Researcher: Which surface does this 70-residue minibinder cover on its target, a Pseudomonas CENP-V/GFA domain-containing protein?

Target sequence: MTTTSLPIPAFKPASNPVNRSSMERHMTSGQCLCGAVRFSLAVEPRFFYRCHCTLCRKQTGVGHNLATLVKACDFRWDEGQGAITSWRKPSGYRNDFCSQCGSTVPNPLRESPYFWIPLGLLDVELDMECVGDFCTDDAMPWDEHRSEKSHCAAPDSLGFILHELQVDTGE

Starting binder: QEYKTREEALDEAFFAYKEAREENPEFREKAEKEGAYTSQREQLEFMLAQFKEFGIDDEIIELLEALLRQ

Backbone model:
């Protein structure tokens, strides 16, 4: 046994929030409007997409959603899961929201190891790039947006959008 | 003697989880492919089982066990 026998605390005291954040290496945090639901990402997402489908428009009340995906192992609930209400269509479309304020919050993608992240909840400025607009056939004329890649329909598969977002290839 | 809030304990456990994934390719592969959970409790249970399976970081194992008792 060659290690030092002195007790070395594994953590710094939580007397200074700035020190705690620095010690843990920056995580990307997010929360709902009222702050009851909070989460953190162990990565800084670099890419997002827009979806103009009717479901996304009705869910957001805007002409599109803005979202990204992360691996479940990079996602952490910090607080407030008990305040989440889930609503599902028979087709599998899912809207999870804070029961107190109504904000749409992240949700797991079915039984896959990925989470869907609405970008507007993130607390930090990130340099993010749009990888494309999907379902542009459903786009409203007053909310016409174009990225370099526009798709009239939804992505063909989860694997396609994961690749475009560089989730599985972020070596 | 230090004490930990729940938030501080979660931060430490998830930091150790991230470090273990960065340092151990087999740990990373399991976390990325098998970590399909729907709640914080399920996630903590998965993490605990994984740390035990790989036999690493007894301090984090104790921390996760304490978190799950709350």
């Amino acid at each position: 046994m060659t290690t030092t026998s002195l007790p070395i605390p594994a953590f710094k005291p939580a007397s200074n929030p700035v020190n705690r954040s620095s010690m843990e290496r920056h995580m990307t945090s997010g929360q709902c409007l009222c702050g009851a639901v909070r989460f953190s990402l162990a990565v800084e997402p670099r890419f997002f997409y827009r979806c103009h489908c009717t479901l996304c428009r009705k869910q957001t009340g805007v002409g599109h959603n803005l979202a990204t995906l992360v691996k479940a192992c990079d996602f952490r609930w910090d607080e407030g899961q008990g305040a989440i209400t889930s609503w599902r269509k028979p087709s599998g479309y899912r809207n999870d929201f804070c029961s107190q304020c109504g904000s749409t919050v992240p949700n797991p993608l079915r039984e896959s190891p990925y989470f869907w992240i609405p970008l507007g909840l993130l607390d930090v400025e990130l340099d993010m790039e749009c990888v494309g607009d999907f379902c542009t056939d459903d786009a409203m004329p007053w909310d016409e947006h174009r990225s370099e890649k526009s798709h009239c329909a939804a992505p063909d598969s989860l694997g396609f959008i994961l690749h475009e977002l560089q989730v599985d290839t972020g070596e | 003697q230090e004490y930990k809030t729940r938030e501080e304990a979660l931060d430490e456990a998830f930091f150790a989880y991230k470090e273990a994934r960065e340092e151990n390719p087999e740990f990373r592969e399991k976390a990325e492919k098998e970590g399909a959970y729907t709640s914080q409790r399920e996630q903590l249970e998965f993490m605990l089982a994984q740390f035990k399976e790989f036999g690493i970081d007894d301090e984090i194992i104790e921390l996760l066990e304490a978190l799950l008792r709350q």

Modeller: Mainly the target's short helix and strand from Lys71 to Trp77, plus Gln81 and nearby residues such as Phe11 and Ala42. All structures and effects on binding here are computed predictions, not measurements. Each round is compared with the reference, the best design so far.

Researcher: Which way does affinity move with binder glutamine 40 to leucine, in helix 3? The glutamine hydrogen-bonds to the target's Trp77 backbone, and its own backbone bonds to target Gln81.

Modeller: Predicted affinity stays about level, so the reference stands. In a shifted pose, leucine loses the Trp77 bond but rests against target Arg76, which may compensate.

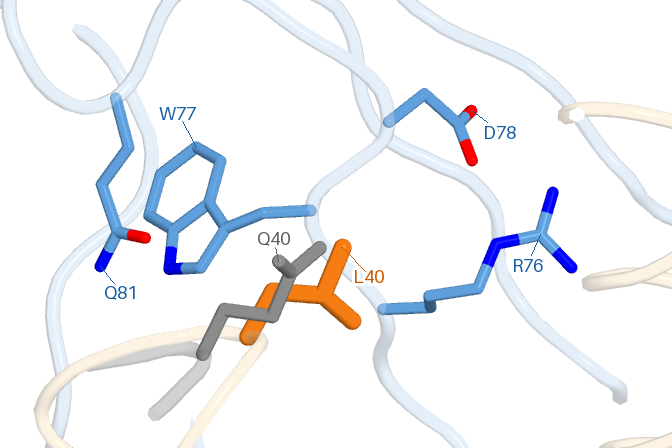
Glutamine 40 to leucine, with the old side chain gray, the new one orange, and target Arg76, Trp77, Asp78 and Gln81 blue. In every panel, a dashed line is a polar contact in that particular model; the description keeps to bonds found in a majority of the models.

Researcher: How does changing that same glutamine 40 to tyrosine affect binding?

Modeller: It erodes predicted binding. Tyrosine also loses the bond to target Trp77, apparently without leucine's compensating packing.

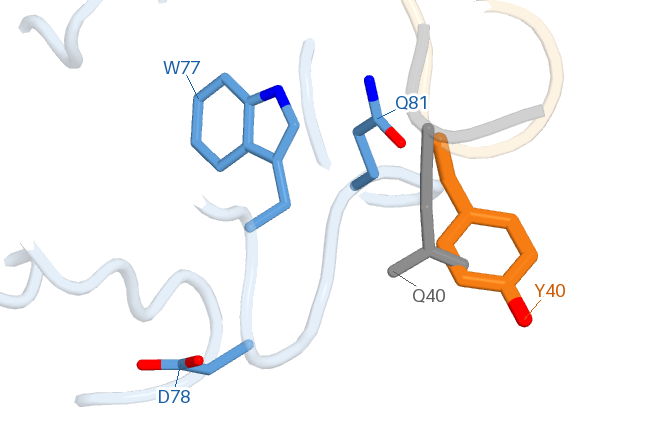
Glutamine 40 to tyrosine, with target Trp77, Asp78 and Gln81.

Researcher: Is arginine 28 to lysine better, worse or equivalent? This helix 2 arginine sits near another positive charge, target Lys71.

Modeller: Equivalent in the model, so arginine stays. Lysine only grazes target Glu171, while elsewhere one contact forms and another breaks.

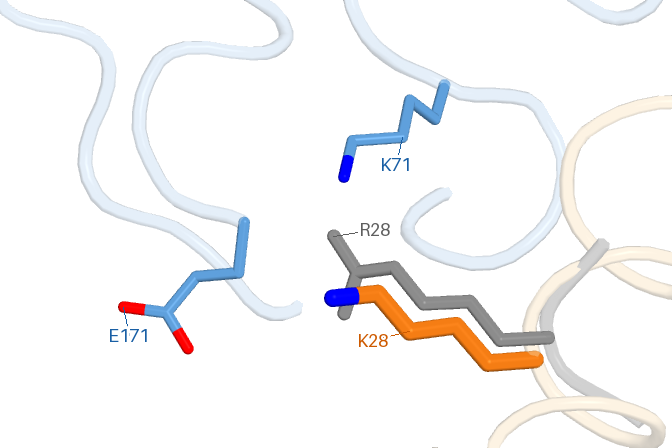
Arginine 28 to lysine, with target Lys71 and Glu171.

Researcher: Where does affinity go with glutamate 7 to arginine, in helix 1? The glutamate has no consistent target contact.

Modeller: Upward, by prediction, and this becomes the reference. The pose moves, with binder Phe15 gaining target Met27 and binder Lys4 leaving target Phe11. The arginine itself lies near the like-charged target Arg76, so its contacts don't explain the gain.

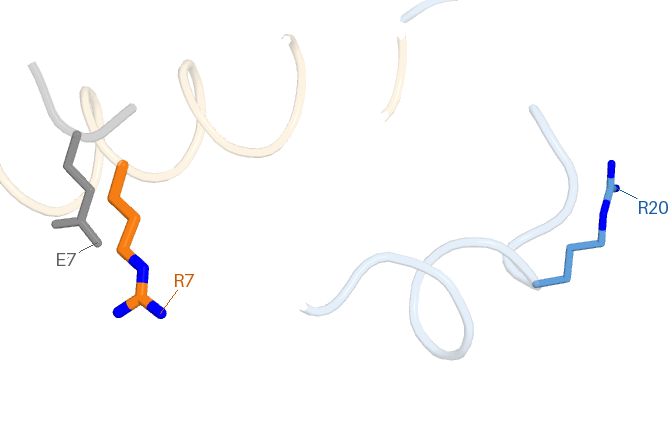
Glutamate 7 to arginine, with target Arg20.

Researcher: What does alanine 36 to arginine do? This loop alanine just brushes target Ser112.

Modeller: It boosts modelled binding and is carried forward. Arginine lies against target Ser112 and Pro113, suggesting that its length reaches a surface alanine cannot cover. Neighbouring binder Tyr37 also gains a hydrogen bond to the target's Cys73 backbone.

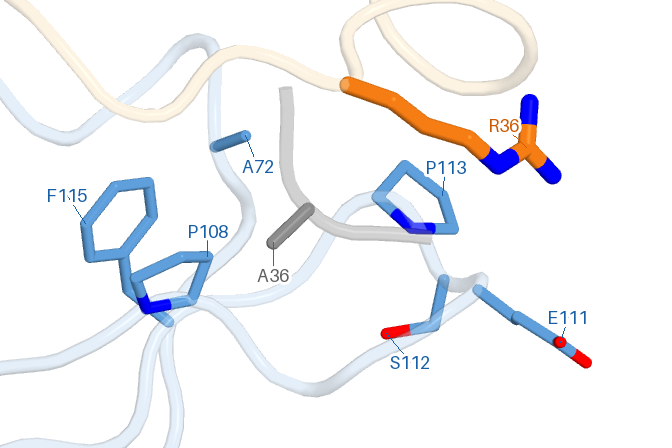
Alanine 36 to arginine, with target residues including Glu111, Ser112 and Pro113.

Researcher: How do you rate threonine 38 to glutamate? In the same loop, threonine touches target Pro108, and its backbone bonds to target Trp77 and Gln81.

Modeller: A better predicted binder, and the new reference. Glutamate keeps those contacts and adds salt bridges to target Arg88 and Arg94. Pairing a negative charge with that positive patch probably supplies the gain.

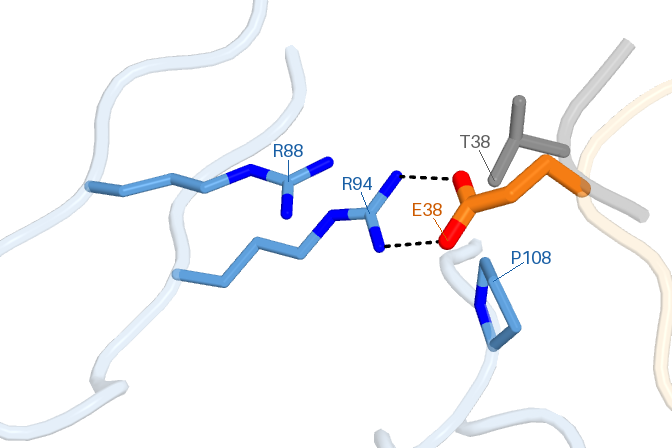
Threonine 38 to glutamate, with target Arg88, Arg94 and Pro108.

Researcher: Which way does affinity move with alanine 66 to leucine? This helix 4 alanine skims target Leu6.

Modeller: Computed affinity hardly moves, and alanine stays. The pose shifts, and the larger side chain finds no lasting partner.

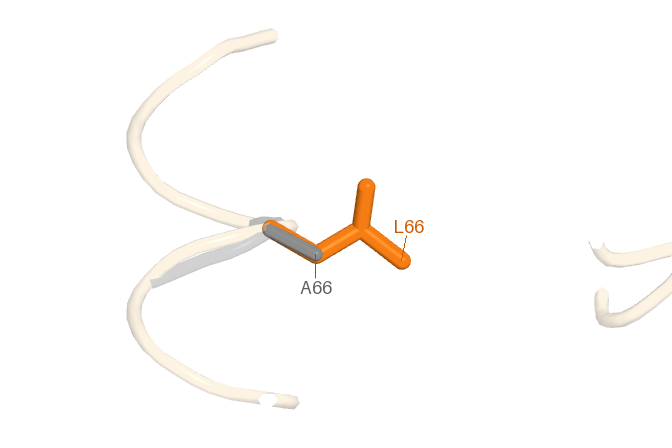
Alanine 66 to leucine, with the old binder overlaid on the new pose and no target residue close enough to draw.

Researcher: How does glutamate 38 to proline change binding, given the glutamate's salt bridges and backbone bonds?

Modeller: It sharply erodes predicted binding. Both bridges vanish, proline scarcely reaches target Trp77 and Gln81, and binder Arg36 and Tyr37 lose contacts as the pose shifts. Proline has no charge or backbone NH, and its rigid ring may distort the loop.

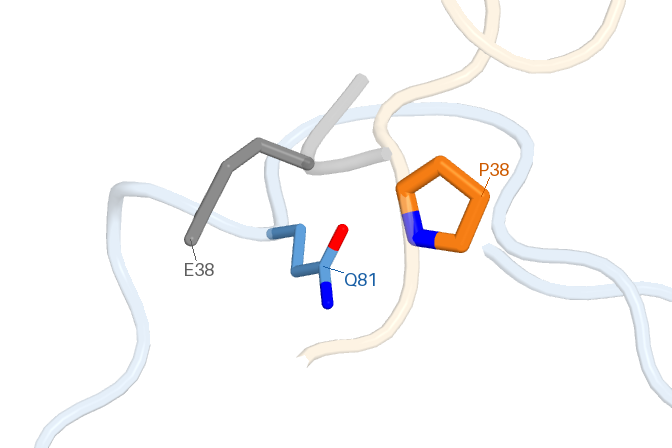
Glutamate 38 to proline near target Gln81, with the old binder overlaid on the new pose.

Researcher: Is threonine 5 to serine better, worse or equivalent? The threonine, in the binder's strand, lightly touches target Thr4.

Modeller: Equivalent by prediction, leaving the reference unchanged. The pose moves and serine makes no regular contact, so the lost methyl group seems to matter little.

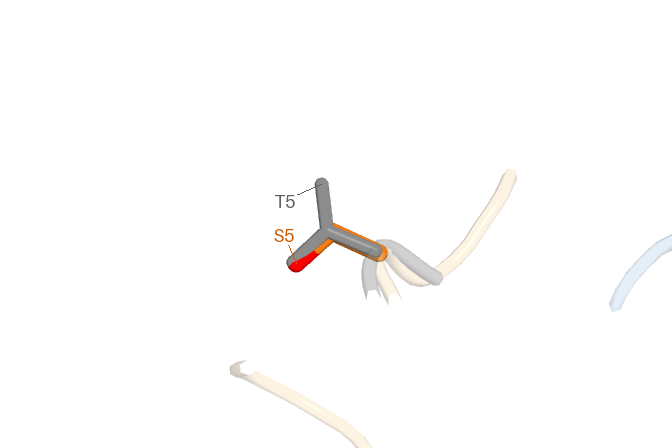
Threonine 5 to serine, with the old binder overlaid on the new pose and no target residue within drawing range.

Researcher: Where does affinity go with glutamate 23 to leucine? This helix 1 glutamate has no stable partner on the target.

Modeller: Steeply downward in the model. The pose shifts, but leucine has no stable partner either, so the contacts leave this loss unexplained.

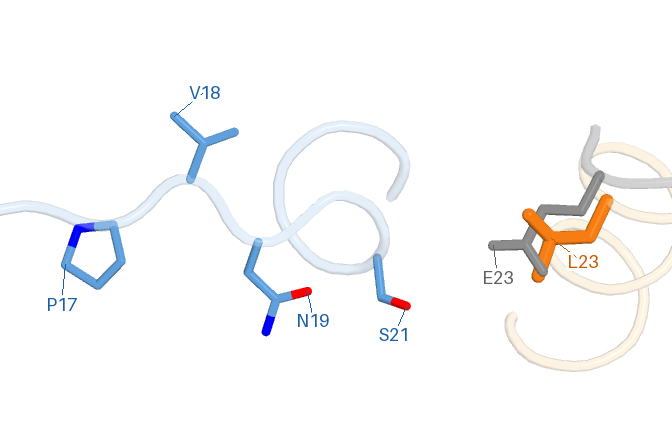
Glutamate 23 to leucine, with target Pro17, Val18, Asn19 and Ser21.

Researcher: What does glutamate 2 to aspartate do? In the binder's strand, the glutamate grazes target Pro9 and Phe11.

Modeller: It leaves predicted binding much as it is, so glutamate stays. The shorter aspartate holds no consistent contact. As the pose shifts, binder Phe15 trades target Arg25 for Met23, and binder Lys18 loses its hydrogen bond to the target's Ala42 backbone, apparently at little net cost.

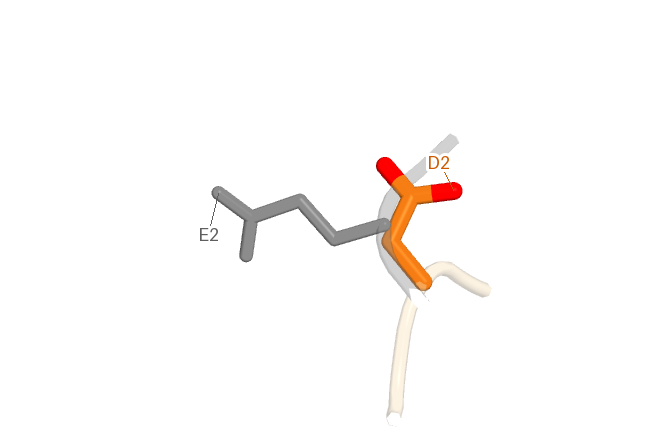
Glutamate 2 to aspartate, with the old binder overlaid on the new pose and no target residue near enough to draw.

Researcher: How do you rate phenylalanine 14 to asparagine? From helix 1, the ring nestles against target Met27, Ala42, Asp74, Phe75 and Arg76.

Modeller: A far worse predicted binder, which can no longer be placed reliably. A small polar side chain probably cannot replace the ring's broad packing.

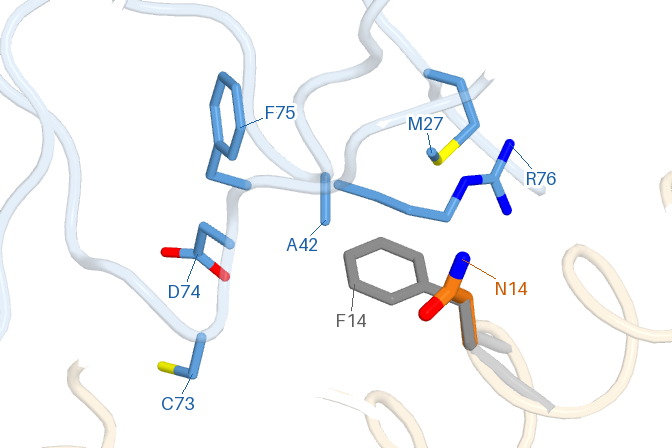
Phenylalanine 14 to asparagine, overlaid on the earlier pose, with target residues including Met27, Ala42 and Phe75.

Researcher: Which way does affinity move with glutamate 38 to valine, at the position that bridges to target Arg88 and Arg94?

Modeller: Downward, by prediction. Valine makes only glancing contact with target Trp77, Gln81 and Phe115. As with proline, losing the salt bridges and backbone bonds is the likely cost, though the drop is smaller.

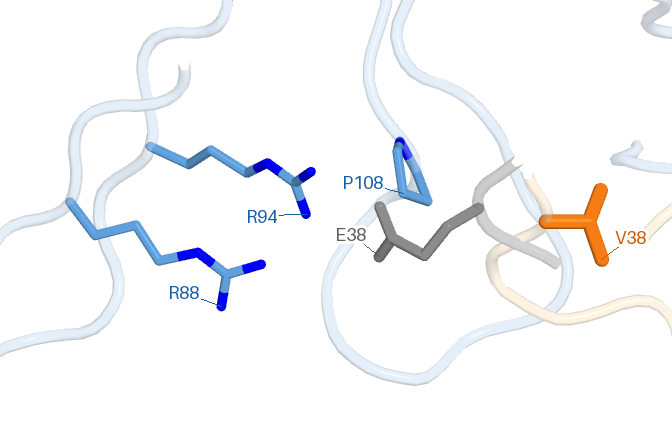
Glutamate 38 to valine, with target Arg88, Arg94 and Pro108.

Researcher: How does glutamine 1 to isoleucine change binding? This terminal glutamine hydrogen-bonds to the target's Pro7 backbone.

Modeller: It greatly weakens predicted binding, leaving no trustworthy pose. Isoleucine's side chain cannot form that bond, although this alone may not explain so large a loss.

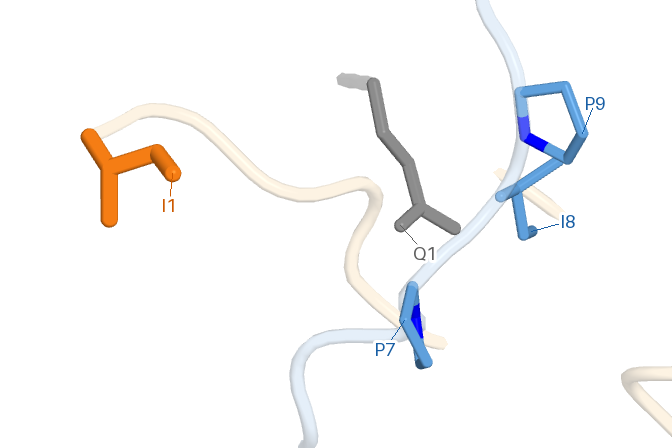
Glutamine 1 to isoleucine, overlaid on the earlier pose, with target Pro7, Ile8 and Pro9.

Researcher: Is tyrosine 3 to threonine better, worse or equivalent? This strand tyrosine leans on target Leu6 and Pro7.

Modeller: About equivalent in modelled binding, so tyrosine stays. The pose shifts and threonine holds neither contact, suggesting that this packing is dispensable.

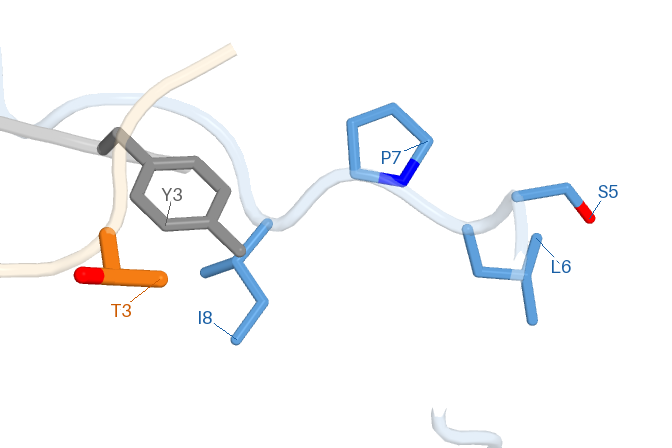
Tyrosine 3 to threonine, with target Ser5, Leu6, Pro7 and Ile8.

Researcher: Which design is best overall?

Modeller: The one carrying three replacements: glutamate 7 to arginine, alanine 36 to arginine and threonine 38 to glutamate. It is predicted to bind far better than the start, with a confidently modelled interface.

Final binder: QEYKTRREALDEAFFAYKEAREENPEFREKAEKEGRYESQREQLEFMLAQFKEFGIDDEIIELLEALLRQ

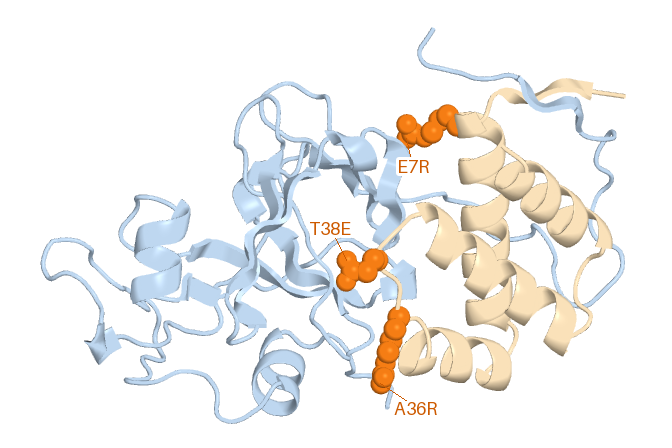
The final complex, with the target pale blue, the binder pale orange and the replaced side chains as orange spheres.

Researcher: What does this target want from a binder?

Modeller: The predictions favor a large hydrophobic ring at binder position 14, a negative side chain at 38 facing target Arg88 and Arg94, and a long one at 36 against target Ser112 and Pro113. They also favor arginine at 7, which in the final complex forms a salt bridge with target Asp78. Binder Asp11, Arg21 and Glu32 pair with target Arg76, Asp74 and Lys71 respectively, and binder Tyr37 and Gln43 bond to the target's backbone, though no round tests these five.

On the binder, the predictions favor keeping Gln1 and Glu23 over the hydrophobic replacements tried, and avoiding asparagine at 14, proline or valine at 38, and tyrosine at 40. Leucine at 40 and the replacements tried at 2, 3, 5, 28 and 66 are tolerated but bring no predicted gain.